Interviewer: What surface of the target does this binder cover?

Designer: The target is a bacterial DUF3791 domain-containing protein, and the binder, a nanobody, covers a patch of helices and loops that mixes hydrophobic and charged side chains. All structures and binding outcomes here come from computation, not measurement.

Interviewer: The target sequence is: MNANPILLQKKYARVIEAFAQKAGLTLDNALDYFYHSEVYRLVREGVSDMHCMSDAYLADELMEEYQNG

The starting nanobody, numbered sequentially rather than by an antibody scheme, is: QVQLQESGGGLVQPGGSLRLSCAASGHDFSRYDMGWFRQAPGKGREFVASITADGGSTDYTDSVKGRFTISRDNAKNTMYLQMNNLKPEDTATYYCARIDYRYGRTIADWEDHWGQGTQVTVSS

Modelled complex:
């Protein structure tokens, strides 16, 4: 039995909210950025334990990508 | 390597209480969301409870809400499950693990990071 889809949904919401706050974006814009980001791909593919990382770690990675991209 | 060790299981009567511990080593425990899972004989592992890395959010399967409390102490690299008002249907081997947030993955797909488990038996 997988991790509950609600747990996944709640996880992504927390990460997106943290990223939006750091970047000064609306939640809609932060959501769009996240789902097209390299960070999301790494989480989806489980690269370097990204699929298990904390909200803060993922939000920081997203901010780094956003500032450099 | 991630290493997880569950402890605190035992035999209790219905209505009793147990506190499980999950000791983690080989990684920075504070980086990961964690969960408790259980497996009864002849069944697959099922989700019991989860807690975020900073301890700020928890979730529980419906059958344990109000009876079980998950917590963590990041300074000790340890997660806990306080189990109150135990019932025979709570009988299982309990495991701790990092939560796998990959879309479409089942608990059966999770590999490499399970502990040995600790047995909880609730019987009169």
């Amino acid at each position: 039995m997988n991790a509950n889809p609600i747990l996944l949904q709640k996880k992504y919401a927390r990460v997106i909210e943290a990223f939006a706050q750091k970047a000064g974006l609306t939640l809609d814009n932060a959501l769009d950025y996240f789902y097209h980001s390299e960070v999301y791909r790494l989480v989806r593919e489980g690269v370097s334990d990204m699929h298990c990382m904390s909200d803060a770690y993922l939000a920081d990675e997203l901010m780094e990508e956003y500032q450099n991209g | 390597q991630v290493q997880l060790q569950e402890s605190g299981g035992g035999l209790v009567q219905p209505g009793g209480s147990l506190r499980l511990s999950c000791a983690a080593s080989g990684h920075d425990f504070s980086r990961y969301d964690m969960g408790w899972f259980r497996q009864a004989p002849g069944k697959g592992r099922e989700f019991v409870a989860s807690i975020t890395a900073d301890g700020g959010s928890t979730d529980y399967t419906d059958s344990v809400k109000g009876r079980f409390t998950i917590s963590r102490d990041n300074a000790k690299n340890t997660m806990y499950l306080q189990m109150n008002n135990l019932k025979p249907e709570d009988t299982a081997t309990y495991y701790c693990a990092r939560i796998d947030y990959r879309y479409g993955r089942t608990i059966a797909d999770w590999e490499d990071h399970w502990g040995q488990g600790t047995q909880v038996t609730v019987s009169s």

How do they meet?

Designer: The nanobody's CDR3 loop lies against the target's helix bearing Leu7, Leu8 and Lys11, and reaches Arg44, Asp49 and His51. CDR1 meets the target from Cys52 to Ser54, while CDR2 touches Leu7, Lys10 and Ser54.

Interviewer: What happens with R31L in CDR1 and Y101W in CDR3?

Designer: The variant is a better predicted binder and becomes the current lead. Trp101 keeps the tyrosine's contacts with the target's Leu8, Lys11, Tyr12 and His51, and adds packing on Leu7 and Cys52. Leu31 loses the arginine's contact with target Met53 but retains the backbone hydrogen bond to Ser54, and the binder's Arg102 leaves Gly46. The larger ring plausibly fills the site better, though the two changes aren't separated.

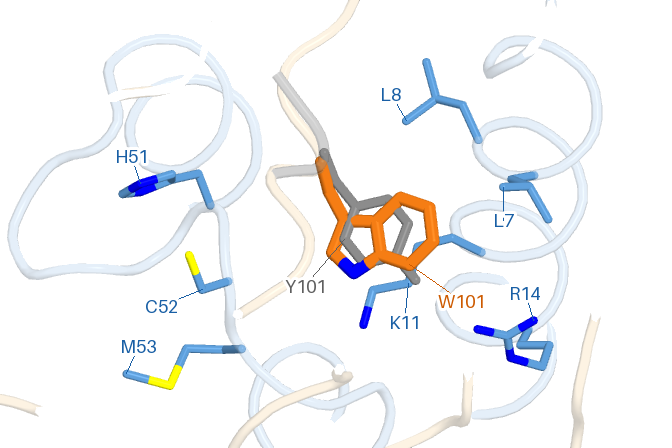
Y101W, with the old side chain in gray, the new one in orange, and target residues including Leu7, Leu8, Lys11 and His51 in blue. These views use one predicted model apiece and draw its polar contacts as dashes; the text counts only contacts that most of the models share.

Interviewer: Building on that, what about D59F in CDR2 and I107S in CDR3?

Designer: Predicted affinity is much lower. Asp59 forms a salt bridge with the target's Lys10; phenylalanine still packs against Leu7 and Lys10 but cannot pair with the charge, which may be the cost. Position 107 has no steady target contact before or after.

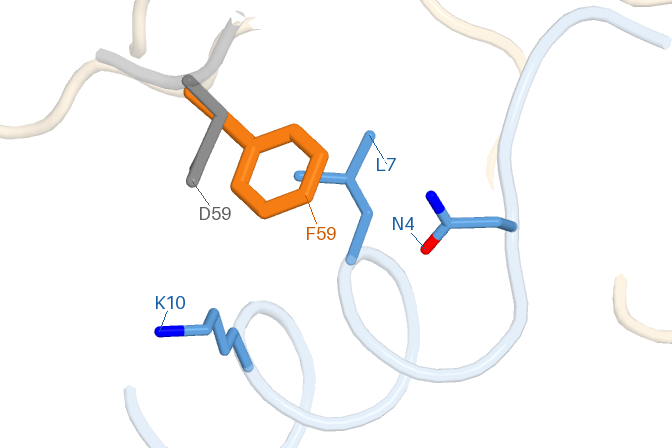
D59F beside the target's Asn4, Leu7 and Lys10.

Interviewer: And Y32S, R98E and D100V together?

Designer: The predicted effect is strongly negative, and the binder has no reliable placement. In the current lead, Tyr32 rests on the target's Cys52 and Met53, Asp100 on His51, and Arg98 forms a salt bridge with Asp49. Glutamate would put like charges together there, while serine removes an aromatic surface. Either could matter.

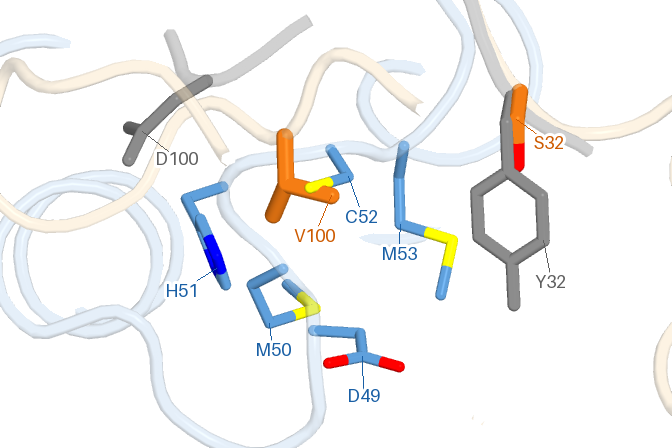
D100V and Y32S overlaid on the earlier design's pose, near target residues Asp49 to Met53.

Interviewer: How do W101T and Y103V fare in CDR3?

Designer: They make a far poorer predicted binder. Thr101 keeps the backbone hydrogen bonds and adds a bond to the target's His51 backbone, but no longer packs on Leu7, His51 or Cys52. Val103 only grazes Leu8, where tyrosine sat against it. The extra hydrogen bond apparently cannot make up for the lost packing.

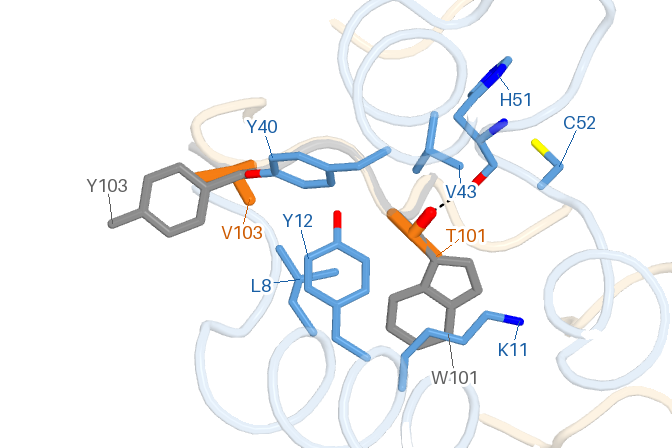
W101T and Y103V with the target's Leu8, Lys11, Tyr12, Tyr40 and His51.

Interviewer: What comes of R102T, R105S and D112I?

Designer: That combination is predicted to be very damaging, with no dependable pose. Of these binder residues, only Arg102 steadily touches the target, lying against Arg44 and His51. Threonine probably lacks the reach for both, although the other changes could disturb the loop.

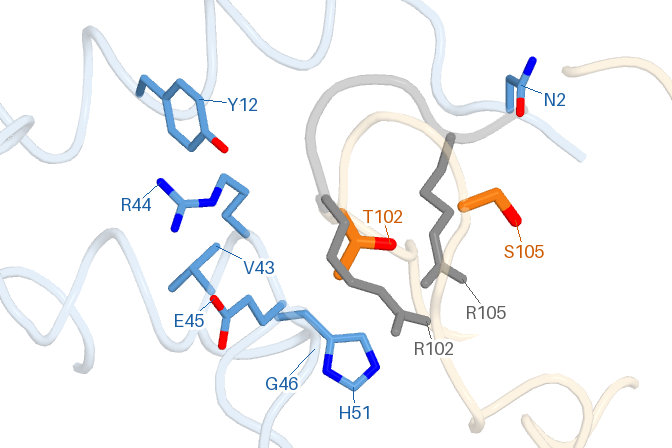
R102T and R105S, with target residues including Asn2, Arg44 and His51.

Interviewer: Suppose the changes are R98V and R102M.

Designer: Predicted affinity falls sharply, and the docking becomes uncertain. Valine cannot reproduce Arg98's salt bridge to the target's Asp49. Methionine retains much of Arg102's length, but lacks the flat, charged tip that may suit the surface around Arg44 and His51.

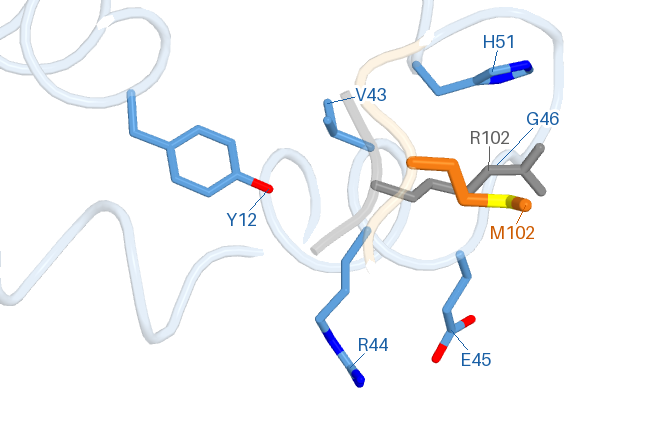
R102M near the target's Val43, Arg44 and His51.

Interviewer: And R98F with R102Q?

Designer: This is a much poorer predicted binder, without a trustworthy pose. Phenylalanine offers bulk near the target's Cys52 but no charge for Asp49. Glutamine is polar, yet shorter than the arginine that spans Arg44 and His51. I can't divide the loss between them.

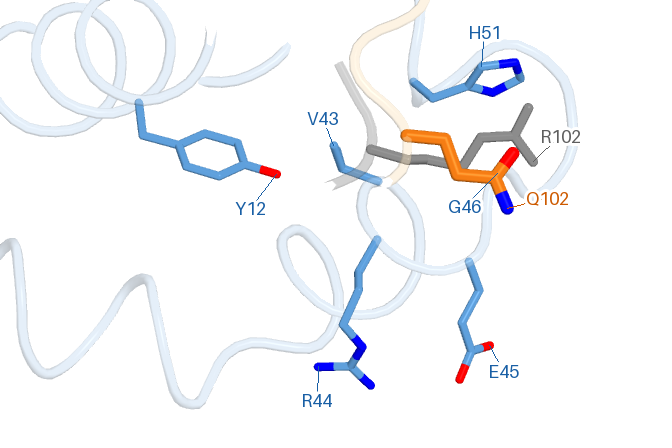
R102Q alongside target residues Arg44, Glu45 and His51.

Interviewer: What about Y32R, R98M and I107V?

Designer: The predicted effect is heavily negative, and no clear binding arrangement emerges. Methionine removes the charge facing the target's Asp49, while arginine replaces the ring lying on Cys52 and Met53. A new positive charge at binder position 32 does not appear to compensate. Ile107 has no steady contact to lose.

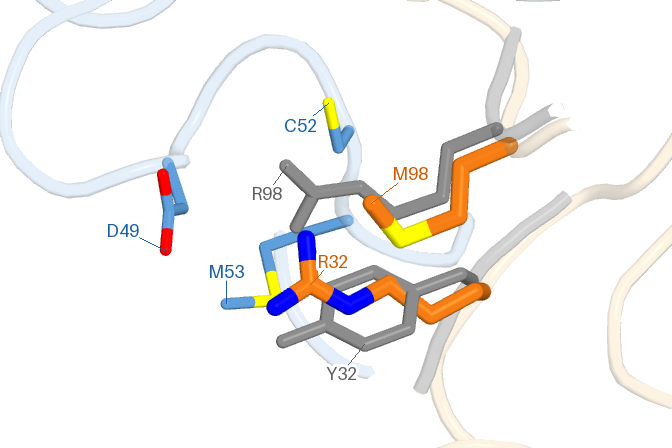
Y32R and R98M with the target's Asp49, Cys52 and Met53.

Interviewer: Where do I99V, R102F and R105A leave things?

Designer: With far lower predicted affinity and an unresolved pose. The binder's Ile99 only brushes the target's His51 and Cys52, and Arg105 has no steady partner. That makes Arg102 the natural suspect: a rigid ring may not follow its path along Arg44 and His51.

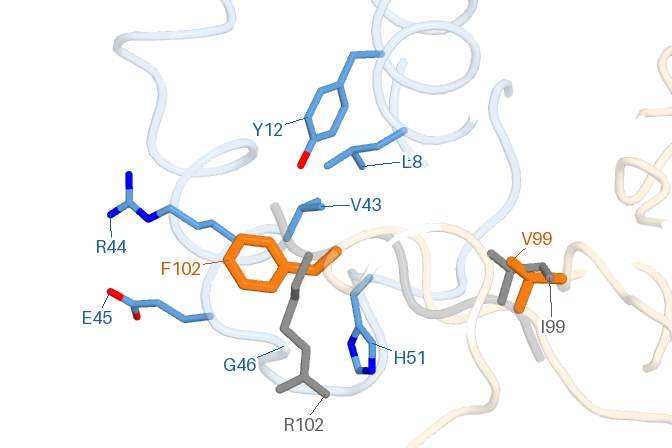
R102F and I99V amid target residues including Leu8, Arg44 and His51.

Interviewer: What do R102K and T106Q do?

Designer: They are predicted to be severely damaging, and the complex cannot be placed with confidence. Lysine preserves the charge at 102 but lacks arginine's flat guanidinium group, so shape may matter against the target's Arg44 and His51. Thr106 only skims target Met1, though the larger glutamine could contribute.

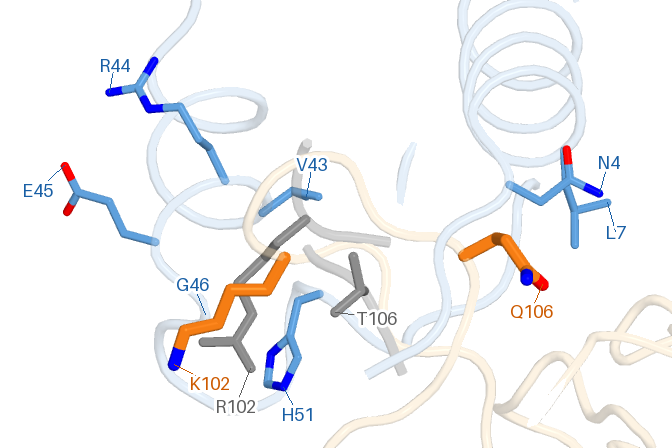
R102K and T106Q, with the target's Asn4, Leu7, Arg44 and His51.

Interviewer: How about D33Q, W101Y and I107S?

Designer: The variant is a far poorer predicted binder, with no settled pose. Glutamine removes Asp33's salt bridge to the target's Lys11, even if it also eases the like-charge proximity to Asp55. Tyr101 docks in the starting design, so that reversal alone seems unlikely to explain this.

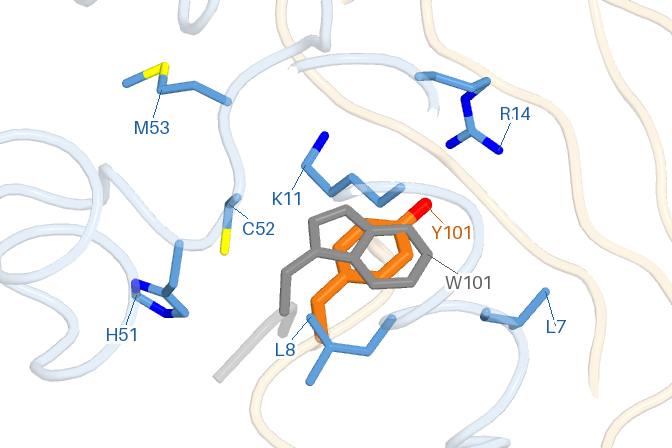
W101Y among the target's Leu7, Leu8, Lys11 and His51.

Interviewer: And W101Y with H27R and G104S?

Designer: Predicted affinity is lower. Tyr101 still packs on the target's Leu7, Leu8, Lys11 and His51, but loses Cys52 and the hydrogen bond to Tyr12. The binder's Tyr103 also leaves Leu8, despite added packing by Asp59 on Lys10 and Arg102 on Glu45 and Gly46. Positions 27 and 104 make no steady contact either way. This fits a preference for tryptophan, although replacing glycine could also reshape the loop.

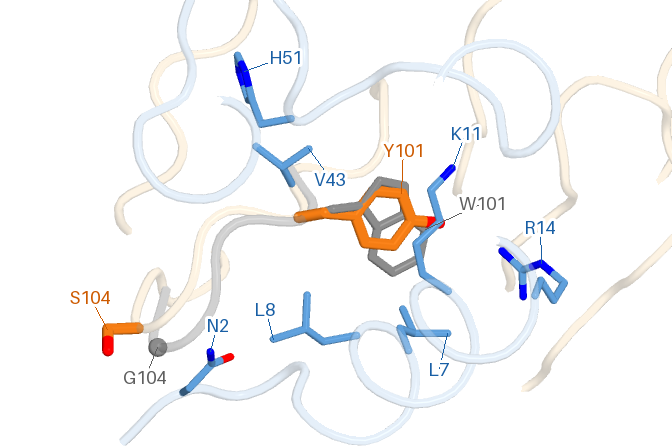
W101Y and G104S near target residues Leu7, Leu8, Lys11 and His51.

Interviewer: What if W101Y comes with R102I?

Designer: The predicted effect is strongly negative, leaving the binder's position in doubt. Both neighbors normally touch the target's His51. Since tyrosine supports a pose in other designs, the likelier problem is short, branched isoleucine replacing the arginine that extends to Arg44.

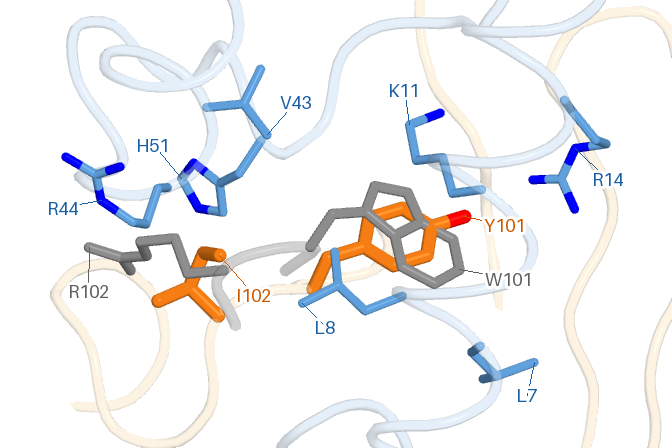
W101Y and R102I with the target's Leu8, Lys11, Arg44 and His51.

Interviewer: Take A53L in CDR2 with R98K in CDR3.

Designer: Predicted affinity drops a long way, and no convincing pose remains. The binder's Ala53 sits against target Ser54, where leucine may be too bulky. Lysine could in principle pair with Asp49, but may not match arginine's geometry there and against Cys52.

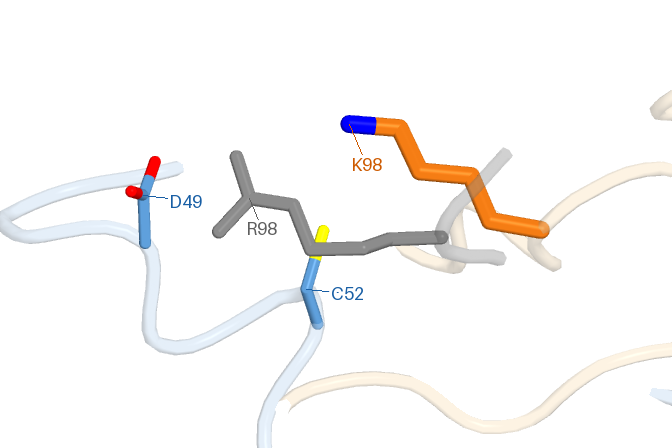
R98K beside the target's Asp49 and Cys52.

Interviewer: What is the outcome for L31N, D100N and W101F?

Designer: A much poorer predicted binder, whose placement is unreliable. Phenylalanine offers less surface than tryptophan to the target's Leu7, Leu8 and Lys11, and Asn100 removes a charge beside His51. Leu31 bonds to Ser54 through its backbone, which asparagine could also do, so I suspect the CDR3 changes more.

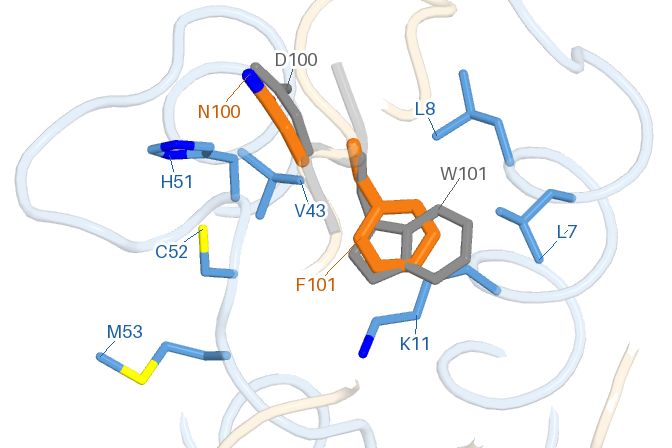
W101F and D100N near the target's Leu7, Leu8, Lys11 and His51.

Interviewer: And L31R, Y103F and R105N?

Designer: Together they are predicted to be highly damaging, with no firm docking. Arg31 restores a starting residue, Phe103 keeps a ring that could meet the target's Leu8, and Arg105 has no steady contact. The contacts don't explain this result.

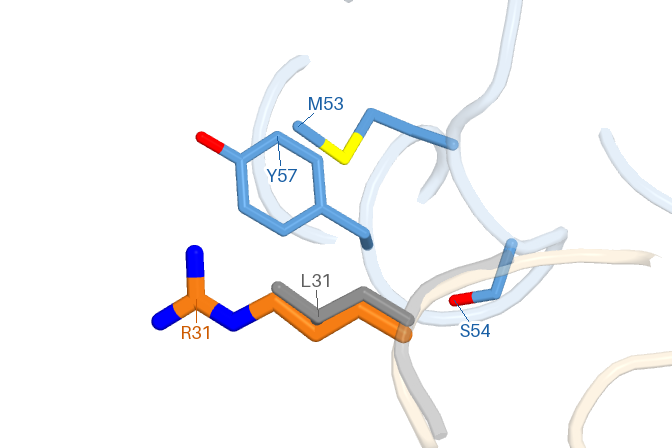
L31R next to target residues Met53, Ser54 and Tyr57.

Interviewer: How does the binder take Y32D, D100E and R102I?

Designer: Its predicted affinity is far lower, and the pose is uncertain. Aspartate replaces the ring on the target's Cys52 and Met53 with a small charged group, while the other changes alter two side chains resting on His51. All could weaken the hold on that target loop.

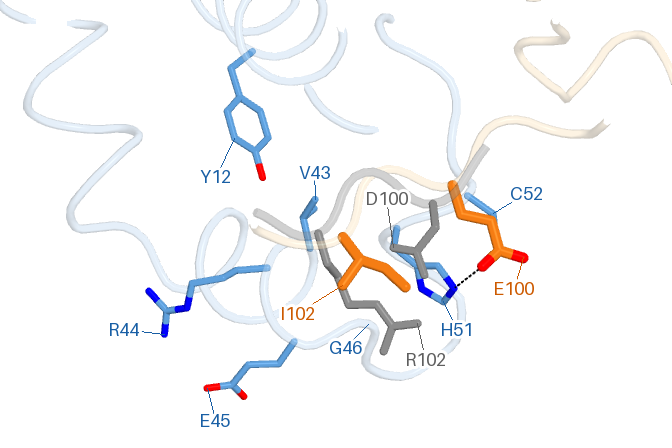
R102I and D100E with the target's Arg44, His51 and Cys52.

Interviewer: What about S50T in CDR2, with I99F and Y103P in CDR3?

Designer: The predicted effect is positive, and this variant becomes the current lead. Pro103 packs on the target's Arg44, whereas tyrosine lay on Leu8. Thr50, like serine, only brushes Leu7, and Phe99 adds a light touch there to those on His51 and Cys52. The binder's Asp33 also gains a backbone hydrogen bond with Cys52. Proline may stiffen the loop in a useful shape, but no change can be credited alone.

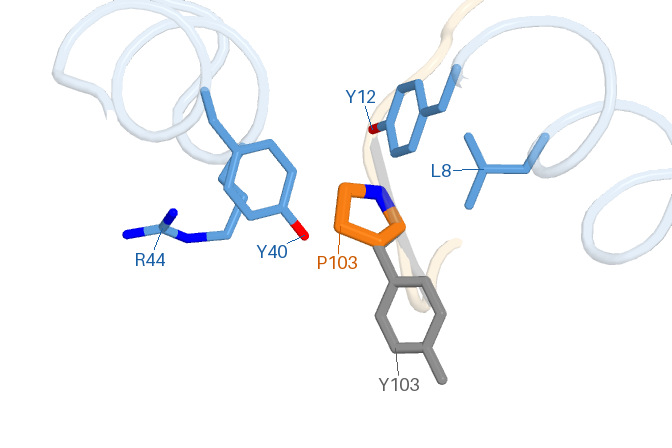
Y103P among the target's Leu8, Tyr12, Tyr40 and Arg44.

Interviewer: From there, what do F99L and R102N do?

Designer: They give a far poorer predicted binder. Asn102 packs on the target's Arg44 and hydrogen-bonds to its backbone, but loses His51. Leu99 no longer reaches Leu7, and the backbone bond between binder Asp33 and target Cys52 disappears. The shorter side chains seem unable to hold these surfaces together.

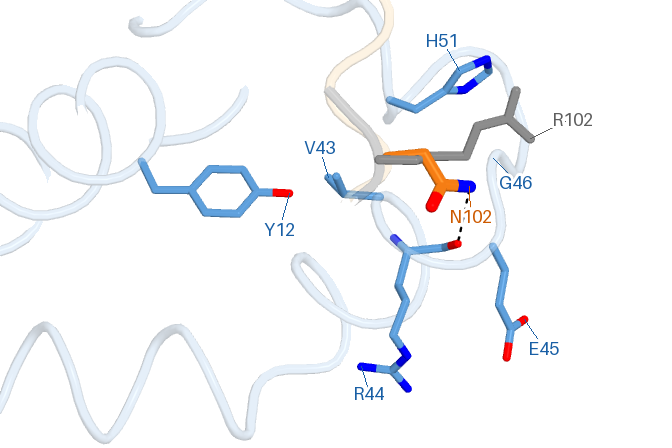
R102N beside the target's Val43, Arg44 and His51.

Interviewer: Which design comes out best overall?

Designer: The one carrying R31L, S50T, I99F, Y101W and Y103P. It is a far better predicted binder than the start, with moderate confidence in the modelled interface. Its sequence is: QVQLQESGGGLVQPGGSLRLSCAASGHDFSLYDMGWFRQAPGKGREFVATITADGGSTDYTDSVKGRFTISRDNAKNTMYLQMNNLKPEDTATYYCARFDWRPGRTIADWEDHWGQGTQVTVSS

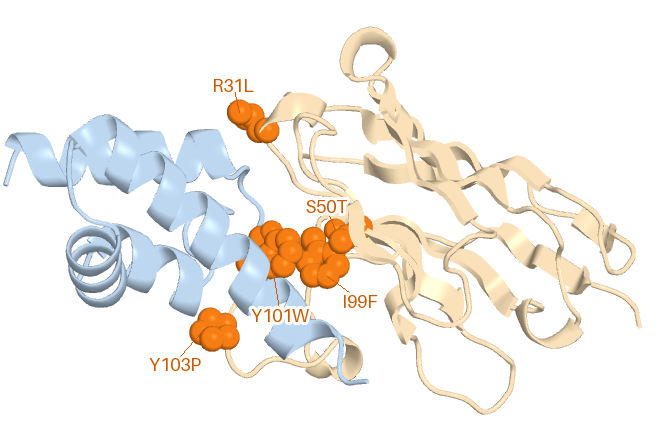
The whole final complex, with the target pale blue, the binder pale orange, and side chains that differ from the start as orange spheres.

Interviewer: So what does this target want from a binder?

Designer: The predictions favor a large aromatic at binder position 101, preferably tryptophan, covering the target's Leu7, Leu8, Lys11 and His51. They favor arginine at 102, spanning Arg44 and His51, and at 98, pairing with Asp49. Binder aspartates at 33 and 59 answer Lys11 and Lys10, while Tyr32, Asp100 and a small Ala53 cover the target from His51 to Ser54. Proline at 103 suits Arg44, at least alongside Thr50 and Phe99.

Because the changes come in groups, these individual preferences are inferences. The predictions argue against shrinking position 101, removing the salt bridges, or replacing either arginine, even with lysine.